# A nanobody against a Flavobacteriaceae Hpt domain

The surface this nanobody covers is mostly helical, with a patch of leucine, isoleucine and aromatic side chains bordered by polar and charged residues. It belongs to an Hpt domain-containing protein from Flavobacteriaceae.

Target sequence: MSYNLDKLNELSGGDKDFNVSIIEVFLAETPADMDQLEEAVEAKDYEKIYQHAHKIKPNADLLGMNEALEAVLTIEGHARGDQDIASIVSLTSKVREELDKAYPYFRDYIQ

Starting nanobody: EVQLVESGGGLVQAGGSLRLSCVASGILDPSFTMAWYRQPPGNERDWVATIMRENTAYADSVKGRFTVSRDNAKNTLYLQMNSLEPEDTATYYCWDFDYDIWGQGTLVTVSS

Numbering runs sequentially along each chain and follows no antibody scheme. The structures are computer predictions and every outcome is judged from the modelled interface, so nothing here is measured.

At the start, the binder's framework Trp47 lies over target Leu11, Ser12 and Gly13. CDR2 stretches from target Leu11 past Phe18 to Glu29, while CDR3 meets Leu11, His54, Pro58, Asp61 and Leu62. Each round makes replacements in the parent, the best design so far, and is compared with it.

## CDR2 and the neighbouring loops

Round 1. With Arg53→Met in CDR2, the complex is predicted to be about as tightly bound. Arginine rests against target Val25 and forms a salt bridge with Glu29, whereas methionine only grazes Glu29. The ion pair seems to add little, perhaps because water competes for it. The parent stays.

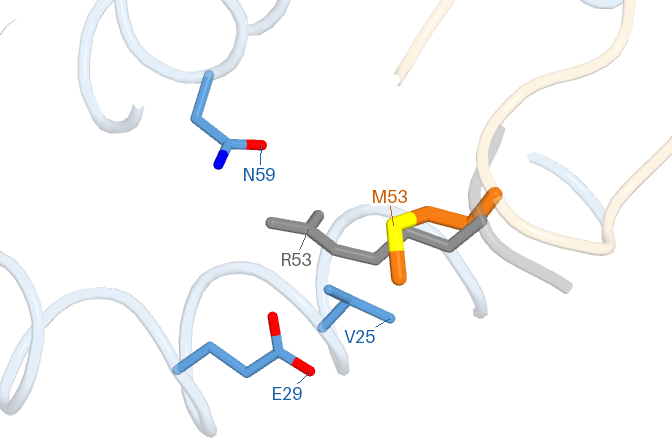
Arg53→Met near target Val25 and Glu29, with the old side chain gray, the new one orange and target residues blue. Throughout, dashed lines are the polar contacts of just the one model drawn; only those that persist from model to model count as bonds in the text.

Round 2. Against the target, Ala57→Leu in CDR2 makes for a worse predicted binder and is dropped. Alanine sits against target Ser12 and Phe18. The leucine variant cannot be placed reliably, so a shortage of room is only an inference.

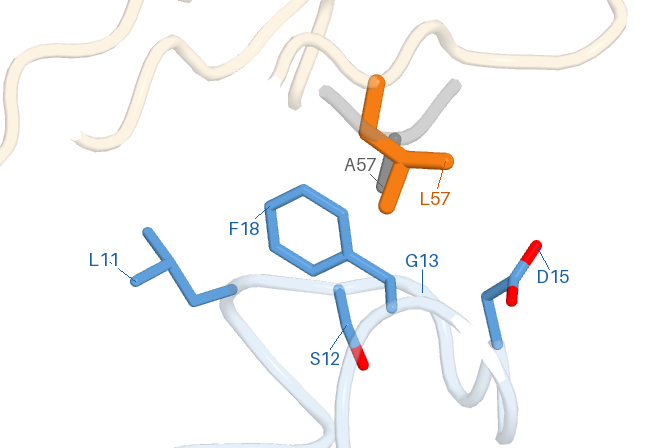
Ala57→Leu beside target Ser12, Asp15 and Phe18.

Round 3. As for Phe32→Leu in CDR1, Thr56→Met in CDR2 and Phe97→Trp in CDR3, the binder is expected to bind worse. Leu32 reaches target Pro58 where phenylalanine has no steady partner, and position 56 still just brushes Phe18. Trp97 keeps target Leu11, Pro58, Asp61 and Leu62 and adds Lys7. These gains do not explain the decline, and the set is discarded.

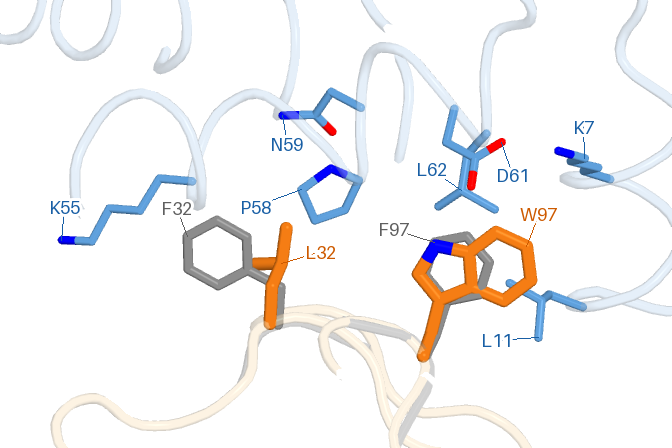
Phe97→Trp and Phe32→Leu among target Lys7, Leu11, Pro58 and Leu62.

Round 4. For the combination of Phe32→Asn, Ala57→Pro and Tyr99→Asn, one in each CDR, the predicted verdict is strongly unfavorable. In the parent, Ala57 meets target Ser12 and Phe18, and Tyr99 meets His54. The variant has no trustworthy placement. Proline's rigid backbone or the lost aromatic rings could be responsible, and none is kept.

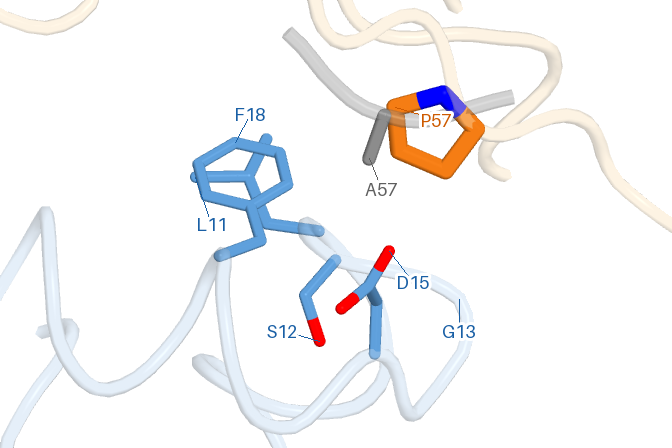
Ala57→Pro near target Ser12, Gly13 and Phe18.

Round 5. For Thr50→Met in CDR2, computed binding is lower, and the parent stands. Threonine touches target Leu11 and hydrogen bonds to its backbone. Methionine, longer and without a hydroxyl, reaches Phe18 and Ile22 instead. The binder shifts: its Asp29 gains target Tyr50 and Arg80, but Trp47 leaves Leu11 and Gly13, and Arg53 leaves Val25. Threonine probably helps seat the binder.

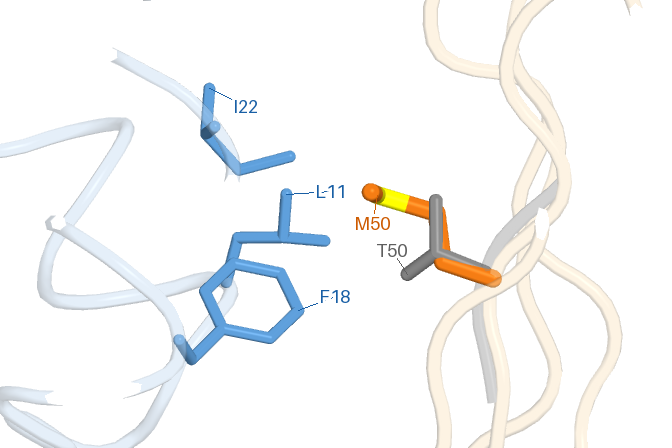
Thr50→Met with target Leu11, Phe18 and Ile22, the old binder laid onto the new pose.

Round 6. With Ala57→Lys, the modelled complex seems more loosely bound. Lysine keeps target Ser12 and Phe18 and adds a salt bridge to Asp15, but the binder moves. CDR3 gains backbone hydrogen bonds to target His54, while binder Trp47 trades Ser12 for Glu10 and Arg53 loses Val25 and Glu29. Alanine stays, and the leucine and proline variants also fit a preference for a small, simple residue here.

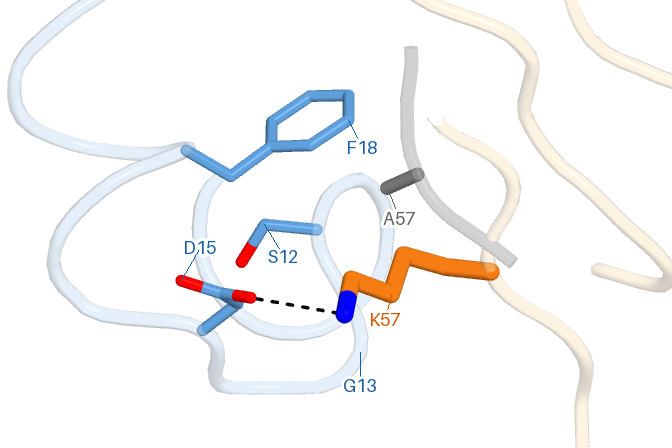
Ala57→Lys beside target Ser12, Asp15 and Phe18.

## CDR1 and CDR3 around target His54 and Pro58

Round 7. Against the target, Asp98→Gly in CDR3 makes for a far better predicted binder and becomes the parent. Aspartate leans on target Pro58, while glycine only skims His54, Lys57 and Pro58. The gains are in CDR1: binder Asp29 forms a salt bridge with target Lys55, Ser31 hydrogen bonds to it, and Phe32 meets His54, although Arg53 loses Val25. Glycine's small size or flexibility may let these loops settle closer.

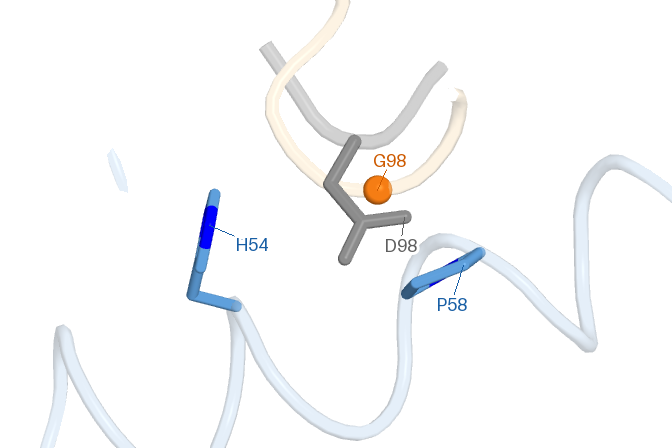
Asp98→Gly next to target His54 and Pro58.

Round 8. As for Asp29→Asn in CDR1 with Phe97→Ile and Tyr99→Arg in CDR3, the binder is predicted to bind far worse. Neutral Asn29 loses the salt bridge to target Lys55, Ile97 retains only Leu11, and Arg99 hardly reaches His54. Binder Ser31 also releases Lys55, and Phe32 leaves His54 and Pro58. The blame cannot be divided, and the set is dropped.

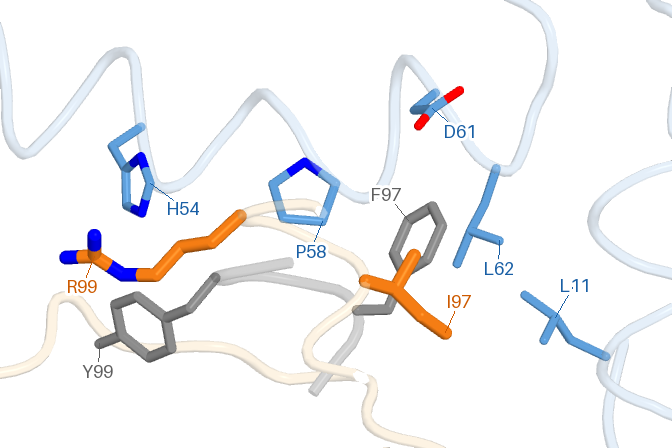
Phe97→Ile and Tyr99→Arg near target Leu11, His54, Pro58 and Leu62.

Round 9. For Leu28→Thr in CDR1, the computed verdict is strongly unfavorable, and leucine stays. Neither side chain has a steady target partner. Yet binder Ser31 loses its hydrogen bond to target Lys55 and Phe32 leaves His54 and Pro58, while Arg53 regains Val25. Leucine may support the loop shape that presents its neighbours.

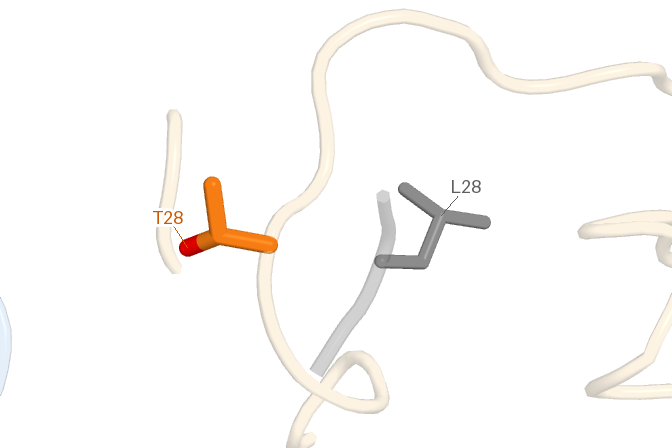
Leu28→Thr, with the old binder laid onto the new pose and no target residue close enough to draw.

Round 10. For Asp29→Phe and Thr33→Val in CDR1 with Phe97→Leu in CDR3, predicted binding is higher, and all are carried forward. Position 29 exchanges its salt bridge to target Lys55 for contact with Gln51, and binder Ser31 and Phe32 also lose Lys55. Val33, like threonine, lightly touches target Ile22 and Leu62, but no longer Leu11. Leu97 keeps Pro58 and Leu62 while giving up Leu11 and Asp61, and binder Gly98 gains a backbone hydrogen bond to target Lys57. The nonpolar side chains may fit better together, but none can take individual credit.

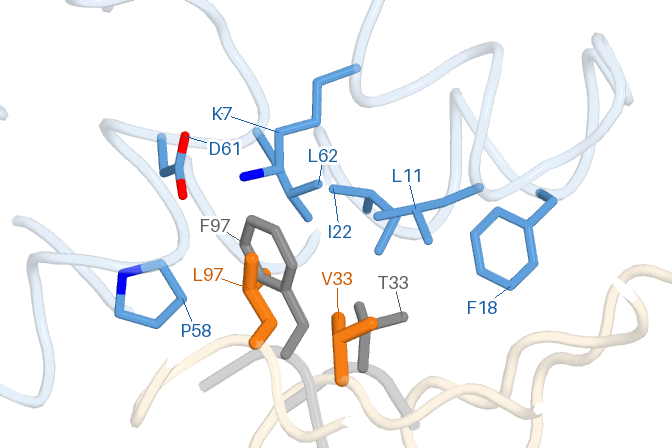
Phe97→Leu and Thr33→Val among target Leu11, Ile22, Pro58 and Leu62.

Round 11. With Gly98→Asp, the complex is predicted to be more tightly bound, making this the parent. The restored aspartate keeps the backbone hydrogen bond to target Lys57 and adds contact with Pro58, while binder Phe29 settles against His54 and Lys55. This reverses the replacement of round 7, so the preference at 98 evidently depends on the changed residues at 29, 33 and 97.

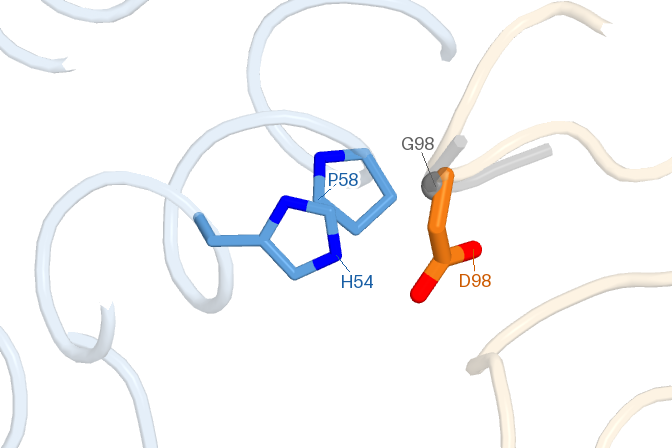
Gly98→Asp beside target His54 and Pro58.

## From target Phe18 across to Lys55

Round 12. Against the target, Asn55→Asp in CDR2 leaves predicted binding about unchanged, and asparagine is retained. Asparagine touches target Phe18 and hydrogen bonds to Ser21. The similarly shaped aspartate touches both without that bond, which suggests that shape matters more here.

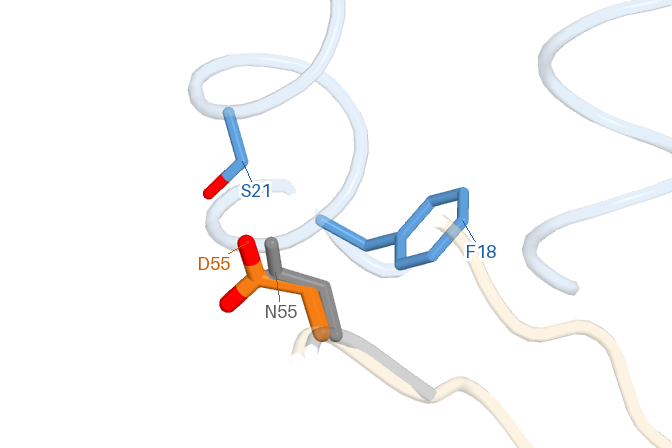
Asn55→Asp with target Phe18 and Ser21.

Round 13. As for Asp98→Met, the binder is expected to bind worse, so aspartate stays. Methionine keeps target Pro58 and adds His54, but the backbone hydrogen bond to Lys57 disappears. Binder Leu28 also loses target Tyr50, and Phe32 loses Ile22. Glycine and aspartate both allow that bond in this setting, so the longer side chain may displace the backbone.

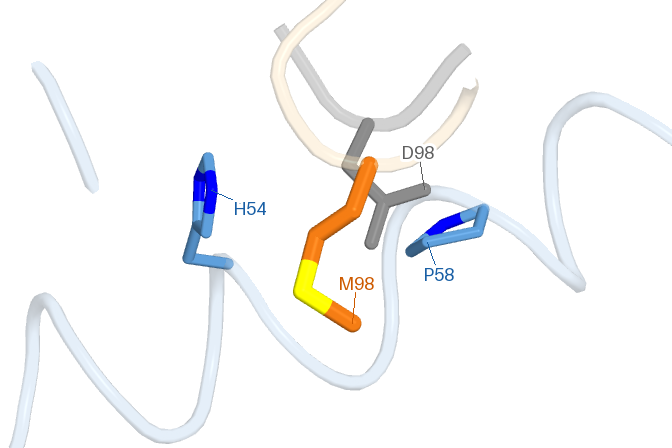
Asp98→Met next to target His54 and Pro58.

Round 14. For the CDR2 set Met52→Leu, Arg53→Gln and Asn55→Trp, the predicted verdict is unfavorable, and the parent stands. Methionine spans target Phe18, Ser21, Ile22 and Val25, whereas leucine reaches only Phe18 and Ile22. Gln53 keeps Val25 without the Glu29 salt bridge, and Trp55 touches Phe18 and Ser21 without a hydrogen bond. Binder Phe32 loses Ile22, Thr50 loses Phe18, and Trp47 loses its hydrogen bond to the Leu11 backbone. Rounds 1 and 12 suggest that altered shape matters more than the missing bonds at 53 and 55.

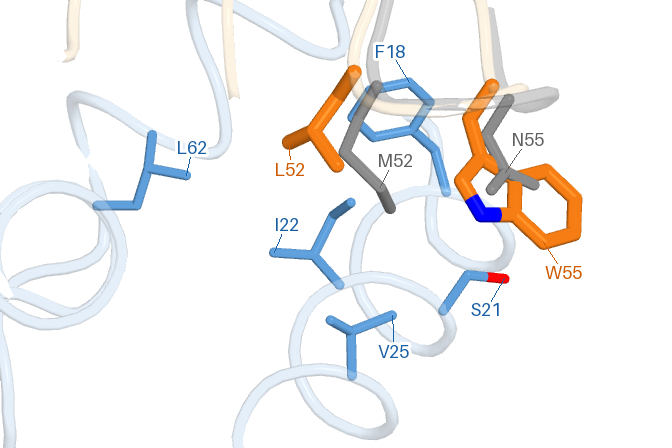
Met52→Leu and Asn55→Trp along target Phe18, Ser21, Ile22 and Val25.

Round 15. For Phe29→Tyr in CDR1, computed binding holds about steady, and phenylalanine remains. Its ring lies against target His54 and Lys55, while tyrosine instead hydrogen bonds to the Lys55 backbone. The exchange appears roughly even.

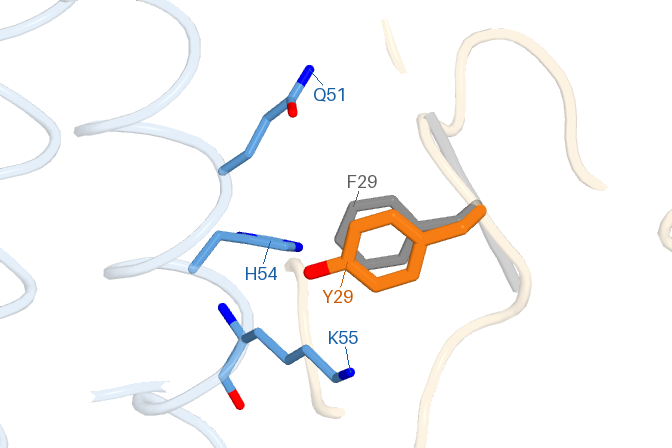
Phe29→Tyr near target Gln51, His54 and Lys55.

Round 16. With Phe32→Tyr, Arg53→Lys and Tyr99→Thr, one in each CDR, the modelled complex seems far more loosely bound. Phe32 meets target Ile22, Val25 and Pro58, and Tyr99 meets His54, but neither successor holds a steady contact. Lys53 keeps Glu29 and loses Val25. Binder Leu28, Phe29 and Asp98 lose target Tyr50, Lys55 and Lys57, respectively. A hydroxyl may suit the nonpolar site at 32 poorly, though that is not isolated, and the set is discarded.

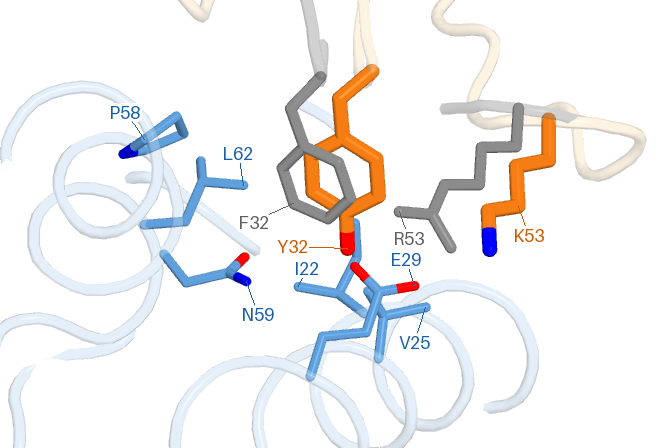
Phe32→Tyr and Arg53→Lys with target Ile22, Val25, Glu29 and Pro58.

Round 17. Against the target, Met52→Trp makes for a worse predicted binder and is dropped. Tryptophan covers the same target residues, Phe18, Ser21, Ile22 and Val25. However, binder Phe32 loses Ile22, and the hydrogen bonds from Trp47 to Leu11 and Asn55 to Ser21 vanish. The rigid ring probably follows this surface less well than flexible methionine, as may branched leucine.

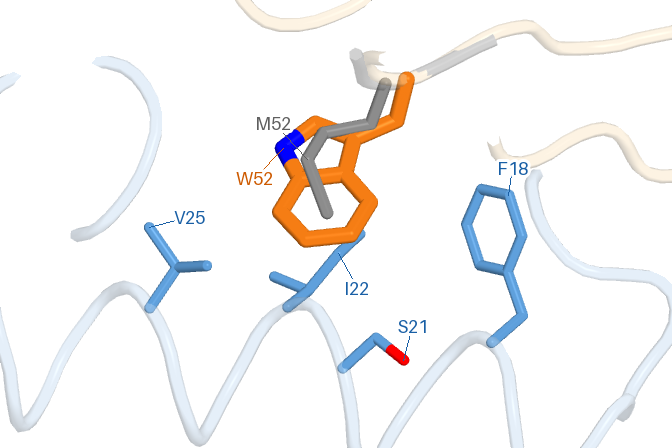
Met52→Trp against target Phe18, Ser21, Ile22 and Val25.

Round 18. As for Phe32→Asp in CDR1, the binder is predicted to bind worse, and phenylalanine stays. Aspartate abandons target Ile22, Val25 and Pro58 for a salt bridge with Lys55. Binder Arg53 ends up near that like-charged lysine, Phe29 loses it, and Met52 loses Ser21. The ion pair apparently cannot repay the lost nonpolar contact.

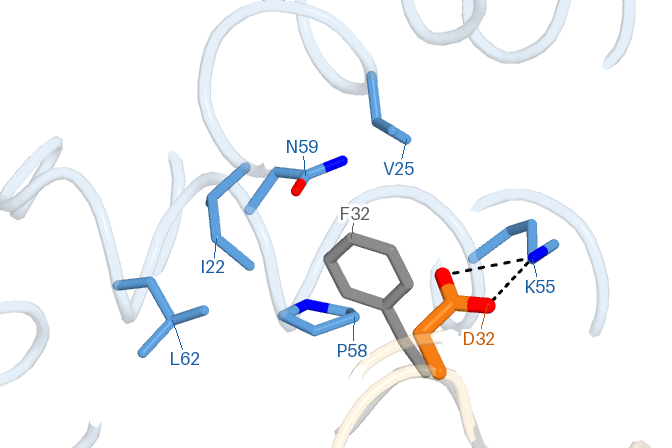
Phe32→Asp among target Ile22, Val25, Lys55 and Pro58.

## What the target wants

The best design is the parent from round 11, carrying Asp29→Phe, Thr33→Val and Phe97→Leu. It is predicted to bind far better than the start, and its interface is modelled with confidence.

Final nanobody: EVQLVESGGGLVQAGGSLRLSCVASGILFPSFVMAWYRQPPGNERDWVATIMRENTAYADSVKGRFTVSRDNAKNTLYLQMNSLEPEDTATYYCWDLDYDIWGQGTLVTVSS

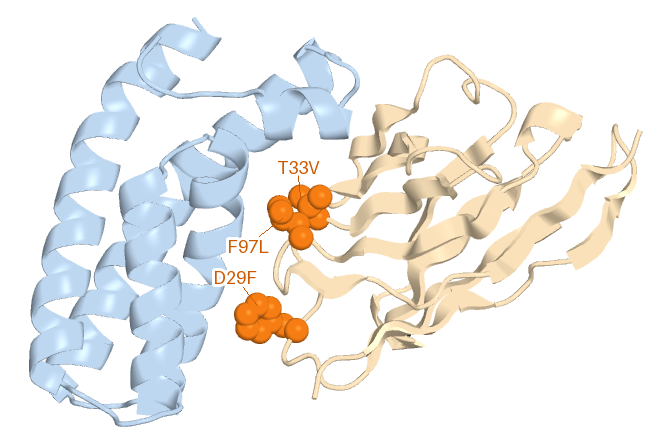
The whole final complex, with the target pale blue, the binder pale orange and side chains that differ from the start as orange spheres.

The predictions favor close nonpolar coverage of the target's helices: binder Phe32 over target Ile22, Val25 and Pro58, flexible Met52 from Phe18 to Val25, and Leu97, introduced only in combination, against Pro58 and Leu62. Around target Leu11, they favor the small hydroxyl side chain of binder Thr50, with compact Ala57 nearby. Binder Tyr37, Trp47 and Trp95 also meet Leu11 but are untested.

Along target Tyr50 to Pro58, the models favor binder Leu28, either phenylalanine or tyrosine at 29, and a short residue at 98 that lets the backbone reach Lys57, preferably aspartate in this setting. Binder Tyr99 meets target His54, and every set that removes it fares far worse in prediction, though it is never replaced alone. Positions 53 and 55 tolerate methionine and aspartate, respectively.

The predictions argue against larger side chains at binder positions 50, 52 and 57, a long one at 98, threonine at 28 and a negative charge at 32. They also discourage adding a salt bridge at the cost of the surrounding fit.